# Mutating a nanobody against a putative antidote protein

The target was a putative addiction module antidote protein from Saccharospirillum.

Target sequence: MPNDKNTFNMADYLLTPHDVYAFLNEALQTKDVSFIASAFGIVAESKGVEIIAQHTHLNCAQLCRAVSEQSEPTLASVLVSLEALQAELSLDTHGH

Starting nanobody, numbered sequentially along the chain: EVQLVESGGGLVQAGGSLRLSCVASGITISNHLLAWYRQPPGNERDWVATIFRGLTYYADSVKGRFTVSRDNAKNTLYLQMNSLEPEDTATYYCWDFPSRIWGQGTLVTVSS

All structures and outcomes here were computed, so real binding may differ.

Round 1. T50P+Y57L had a strongly negative predicted effect against the starting design, the first reference. In the binder's CDR2, T50 had rested on target F8, and Y57 had covered F8, M10 and Y13. The variant could not be placed reliably. Proline may have strained the backbone, or leucine may have been a poor substitute for a broad ring.

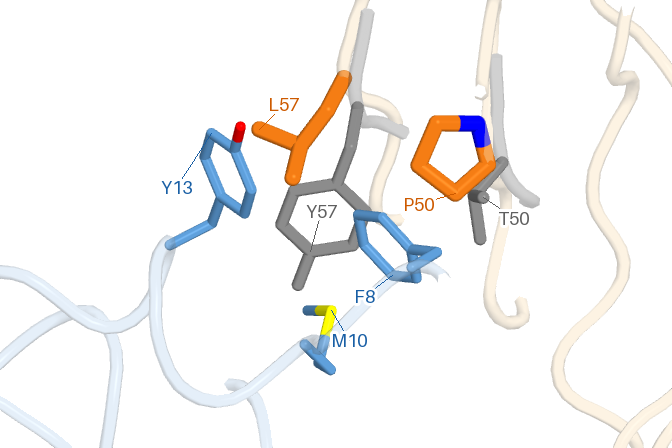
T50P+Y57L beside target F8, M10 and Y13, with old side chains gray, new ones orange and target residues blue. The close-ups each come from a single predicted structure, whose polar contacts are dashed; the text follows the consensus of the predictions, so the two can differ.

Round 2. For G54D, the predicted effect was sharply negative. This CDR2 glycine had only grazed target E26, and aspartate put another negative charge close to that glutamate. Repulsion between the carboxylates was the likely cost.

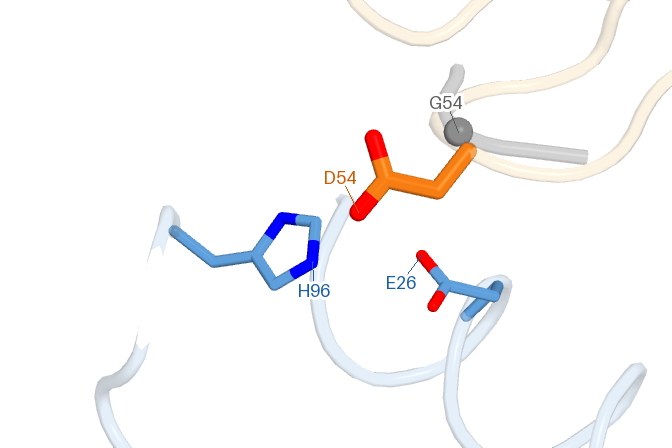
G54D with target E26 and H96.

Round 3. N31S+F52K was strongly negative in the prediction. Binder N31, in CDR1, had leaned on target T30, while F52, in CDR2, had nestled among F23, E26, A27, T30 and F35 on the target's helices. No dependable pose emerged. A charged lysine seemed ill suited to that largely nonpolar site, though the serine may also have contributed.

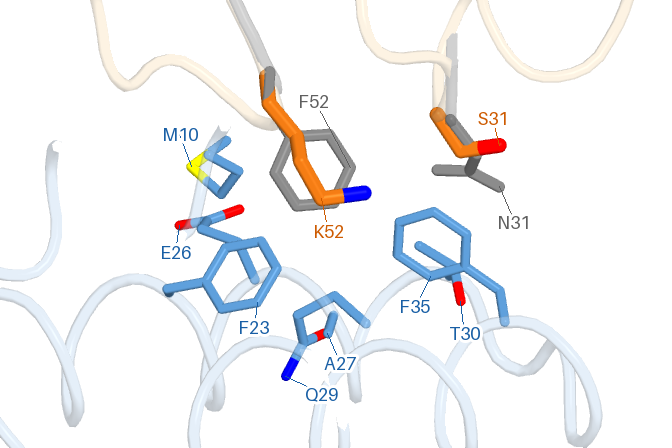
N31S+F52K laid onto the earlier design's pose, near target F23, E26, A27, T30 and F35.

Round 4. F97V had a positive predicted effect and became the reference. The binder's CDR3 phenylalanine had touched target F35, whereas valine made no lasting contact. Meanwhile L33, in CDR1, gained contact with target M10. Removing the bulky ring may have let the neighboring surfaces settle together better.

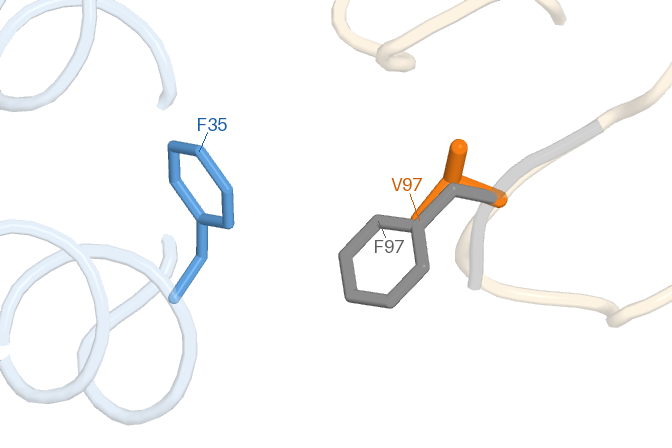
F97V with target F35.

Round 5. With N31Y+F52E, the predicted effect was heavily negative. The binder's N31 had met target T30, and its F52 had filled the space by F23, A27 and F35, but now the binding pose was uncertain. Glutamate would bring charge into a greasy site and near target E26, and tyrosine would add bulk at 31. Either could have been responsible.

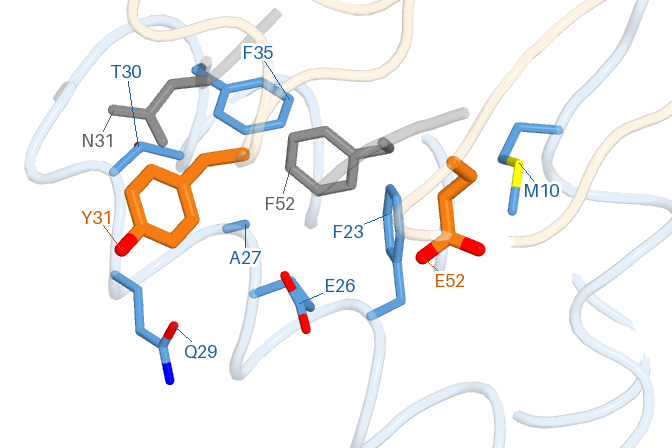
N31Y+F52E near target F23, E26, A27, T30 and F35.

Round 6. L55H produced a large negative predicted effect. The CDR2 leucine had lain against target A22, F23 and E26, and with histidine the model found no convincing arrangement. As a lone mutation, this was informative: the helix surface apparently suited a branched, nonpolar side chain much better than a flat, polar ring.

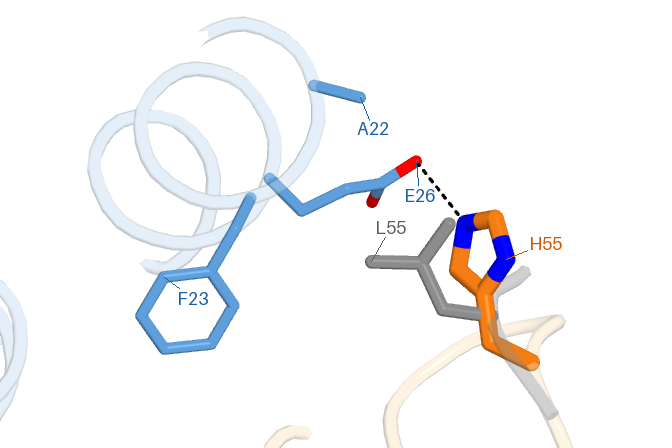
L55H with target A22, F23 and E26.

Round 7. The predicted effect of F52V+R53F was strongly negative. Next to binder F52 in CDR2, R53 had formed a salt bridge with target E26, hydrogen bonded to its backbone and packed against E26 and Q29. Phenylalanine could supply neither polar interaction, and valine had less reach than the ring it replaced. These changes probably explained why no trustworthy pose remained.

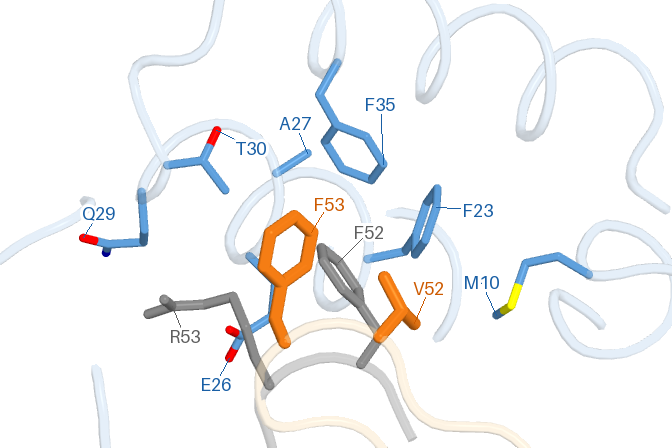
F52V+R53F near target F23, E26, A27, Q29, T30 and F35.

Round 8. L33I+G54S was positive in the prediction, and both mutations were carried forward. Binder L33 had contacted target M10; isoleucine kept that contact and reached F35 too. Where glycine had scarcely met target E26, serine offered it a hydrogen bond, without the like charge of the aspartate in round 2. Both changes made chemical sense, but their contributions could not be separated.

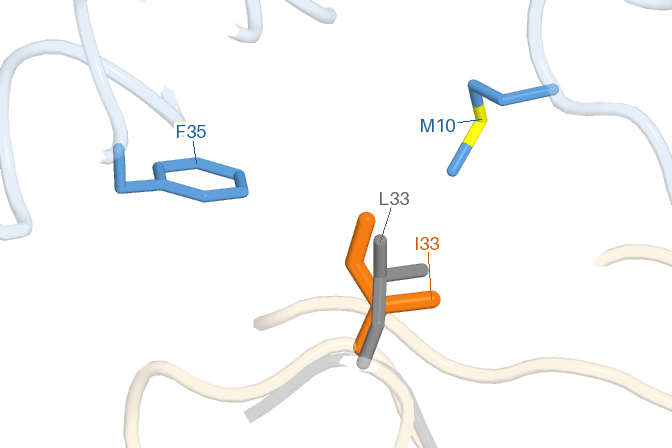
L33I with target M10 and F35.

Round 9. T50S+F52N had a markedly negative predicted effect, and the pose became unreliable. Serine removed a methyl group from the CDR2 residue that had packed on target F8. Asparagine put a small polar amide where the binder's ring had met target F23 and F35. Together they presumably left too little nonpolar surface to seat the loop.

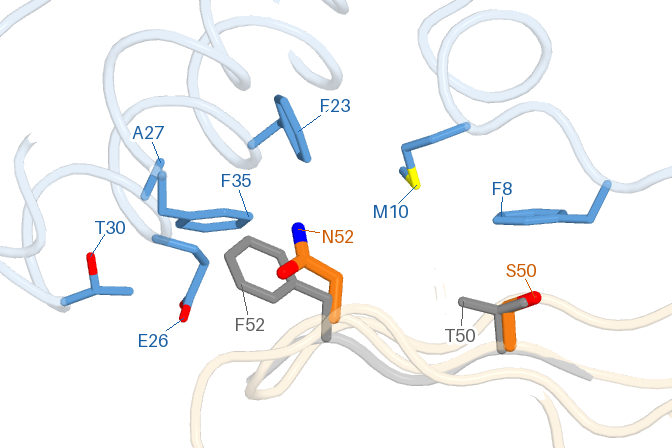
T50S+F52N near target F8, F23, E26, A27, T30 and F35.

Round 10. For F52L+S54R, the predicted effect was large and negative. Leucine still touched target F23, E26 and F35 but no longer reached A27 or T30. Arginine replaced the serine's hydrogen bond with a salt bridge and packing against E26, while binder R53 lost its hydrogen bond to that residue's backbone. The new charge pair was not enough, perhaps because the smaller leucine fitted loosely or the adjacent arginines competed.

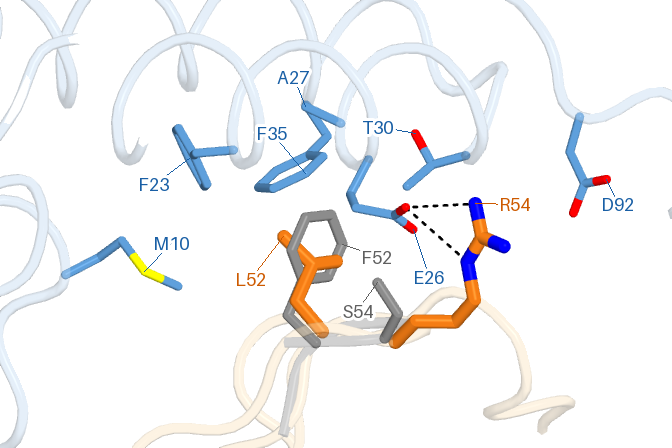
F52L+S54R near target F23, E26, A27, T30 and F35.

Round 11. V97D+P98Q gave a positive predicted effect and became the new reference. Neither CDR3 residue had held a steady contact beforehand. Aspartate still made none, but glutamine packed against target F35, and the binder's framework E44 regained a hydrogen bond to target N6 seen in the starting design. Replacing proline may have freed the loop to approach F35, although the contacts could not explain any part played by aspartate.

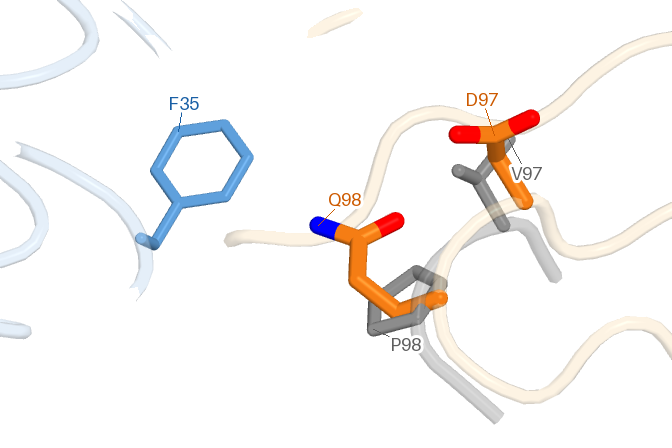
V97D+P98Q with target F35.

Round 12. N31D+F52Y came out strongly negative in the prediction. Aspartate stayed on target T30, as asparagine had. Tyrosine kept F23, E26 and F35 but lost A27 and T30. Binder R53 picked up T30, yet Q98 left target F35, and framework W47 lost a backbone hydrogen bond with target N6. The extra hydroxyl may have shifted the binder in a snug site, though the new charge at 31 could also have mattered.

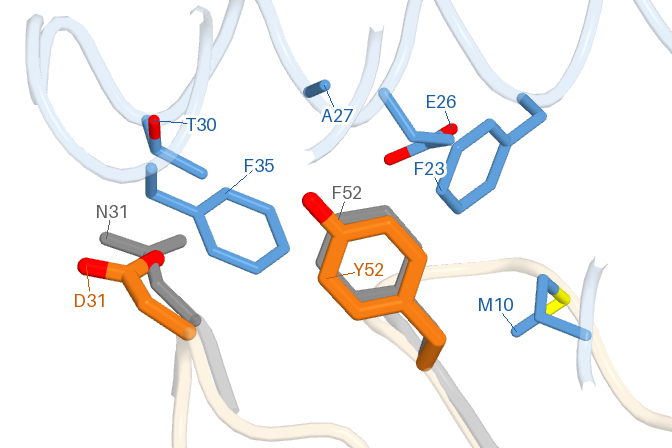
N31D+F52Y near target F23, E26, A27, T30 and F35.

Round 13. The predicted effect of Y57F+R100K was neutral, so the reference stayed. Phenylalanine covered target F8, M10 and Y13 just as tyrosine had, suggesting that the ring did the work and the hydroxyl was dispensable. Binder position 100, in CDR3, had no persistent target contact with either basic residue.

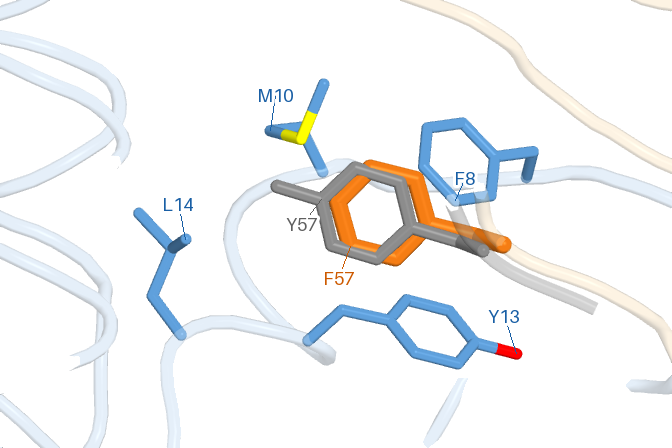
Y57F with target F8, M10, Y13 and L14.

Round 14. F52P+L55S had a steeply negative predicted effect. Proline gave up the ring's contacts around target F23 and F35 and touched only M10, while serine let go of A22, F23 and E26. The losses spread: binder I33 left target M10, R53 left Q29, and E44 lost its hydrogen bond to N6. Shrinking both CDR2 side chains seemed to unsettle the wider interface.

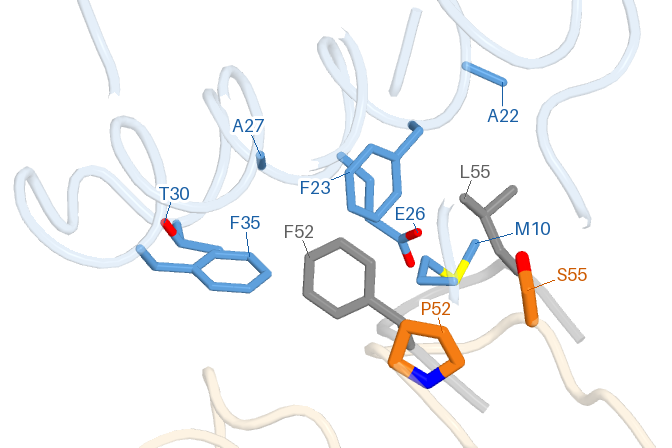
F52P+L55S near target M10, A22, F23, E26 and F35.

Round 15. With L55M+Y57D, the predicted effect was again strongly negative, and no credible pose was found. Methionine preserved the nonpolar character of the leucine beside target A22 and F23. Aspartate, however, replaced the ring over F8, M10 and Y13 with a short, charged group. That made it the likelier cause, but methionine was never tested alone.

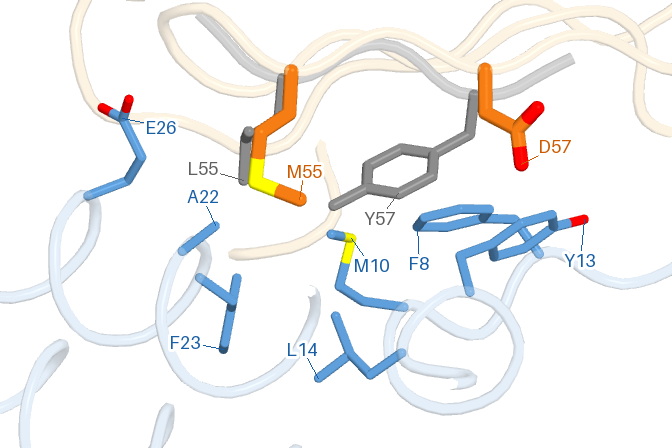
L55M+Y57D near target F8, M10, Y13, A22, F23 and E26.

Round 16. R53D+L55G was heavily negative in the prediction. Aspartate still touched target E26 but turned a salt bridge into a meeting of like charges, and glycine lost the leucine's hold on the helix. Binder S54 lost its hydrogen bond to E26, while F52 left A27 and T30 and gained M10. Repulsion and missing packing probably combined to displace CDR2.

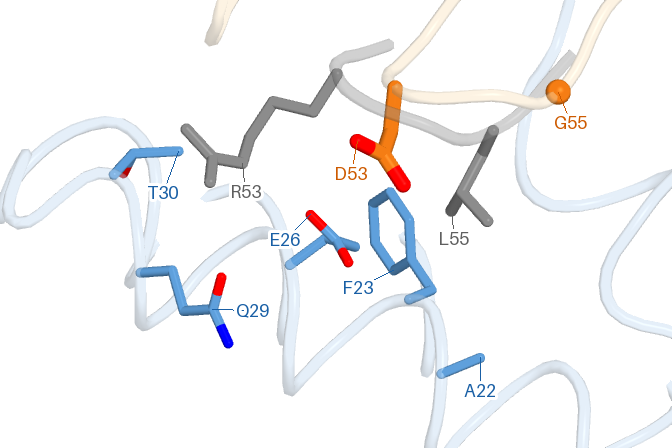
R53D+L55G near target A22, F23, E26, Q29 and T30.

Round 17. I33M had an essentially neutral predicted effect, and isoleucine was retained. The longer CDR1 methionine kept target M10 and F35 and added F23. This nonpolar patch seemed to accept either shape, and the added contact may have been offset by the cost of ordering a flexible side chain.

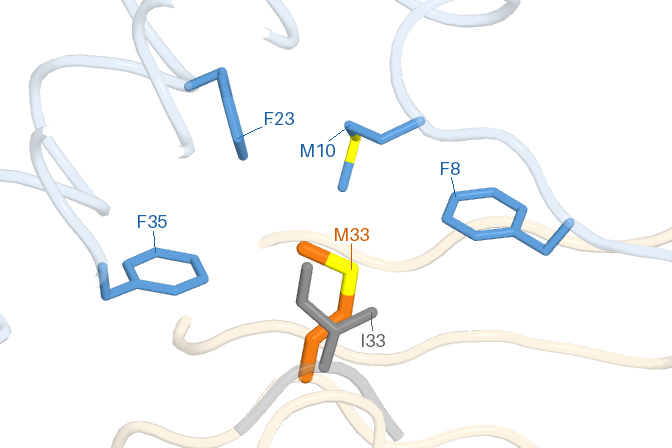
I33M with target F8, M10, F23 and F35.

Round 18. For F52L+R53Y, the predicted effect was strongly negative. Leucine retained only target F23 and F35. Tyrosine packed on E26, Q29 and H96 but lacked arginine's salt bridge and its hydrogen bond to the E26 backbone. Binder S54 gained a backbone hydrogen bond with E26, while L55 slipped off F23. The new contacts apparently could not replace the lost packing and charge pairing.

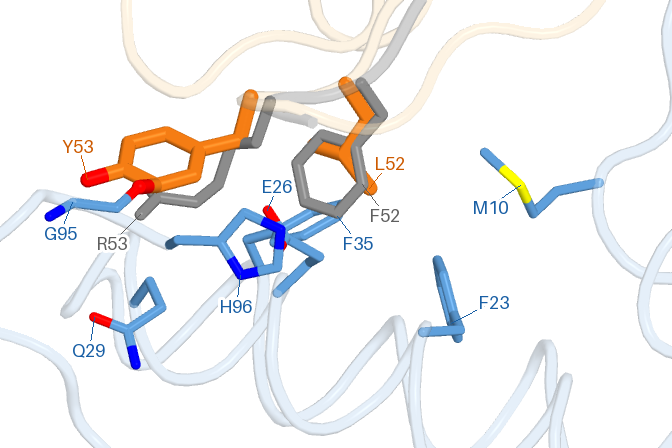
F52L+R53Y near target F23, E26, Q29, F35 and H96.

The best design overall was the reference from round 11, carrying L33I+G54S+F97D+P98Q relative to the start. Its predicted improvement was large, and its interface was modelled with confidence.

Final sequence: EVQLVESGGGLVQAGGSLRLSCVASGITISNHILAWYRQPPGNERDWVATIFRSLTYYADSVKGRFTVSRDNAKNTLYLQMNSLEPEDTATYYCWDDQSRIWGQGTLVTVSS

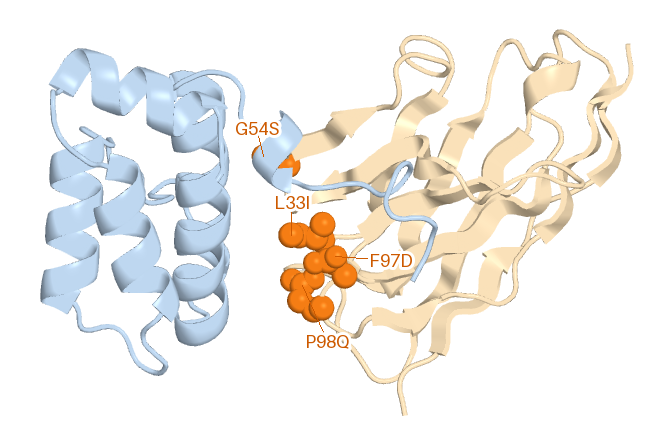
The final complex, with the target pale blue, the binder pale orange and side chains that differ from the start as orange spheres.

Against this target, the predictions favored a binder whose CDR2 combined nonpolar packing with polar partners for target E26. Binder F52 filled the site among target F23, A27, T30 and F35. Every variant that replaced it fared far worse, even with leucine or tyrosine, although each carried a second mutation. Binder L55 suited target A22 and F23, and position 57 did well with either tyrosine or phenylalanine over F8, M10 and Y13. At target E26, the favored pairing was a positive R53 beside a small, neutral hydrogen bond donor, S54.

Around that core, the predictions favored isoleucine or methionine at binder position 33 against target M10 and F35, and Q98 alongside D97, which needed no contact of its own. Binder N31 stayed on target T30, while T50 and framework Y37 and W47 met the target's loop around T7 and F8. Framework E44, D46 and W47 also hydrogen bonded to target N6, though the framework was never varied.

The clearest things to avoid, according to the predictions, were aspartate at binder position 54, histidine at 55 and the bulky phenylalanine at 97. The paired mutations also argued against an acid at 53, and against shrinking or charging the side chains at 52 and 57.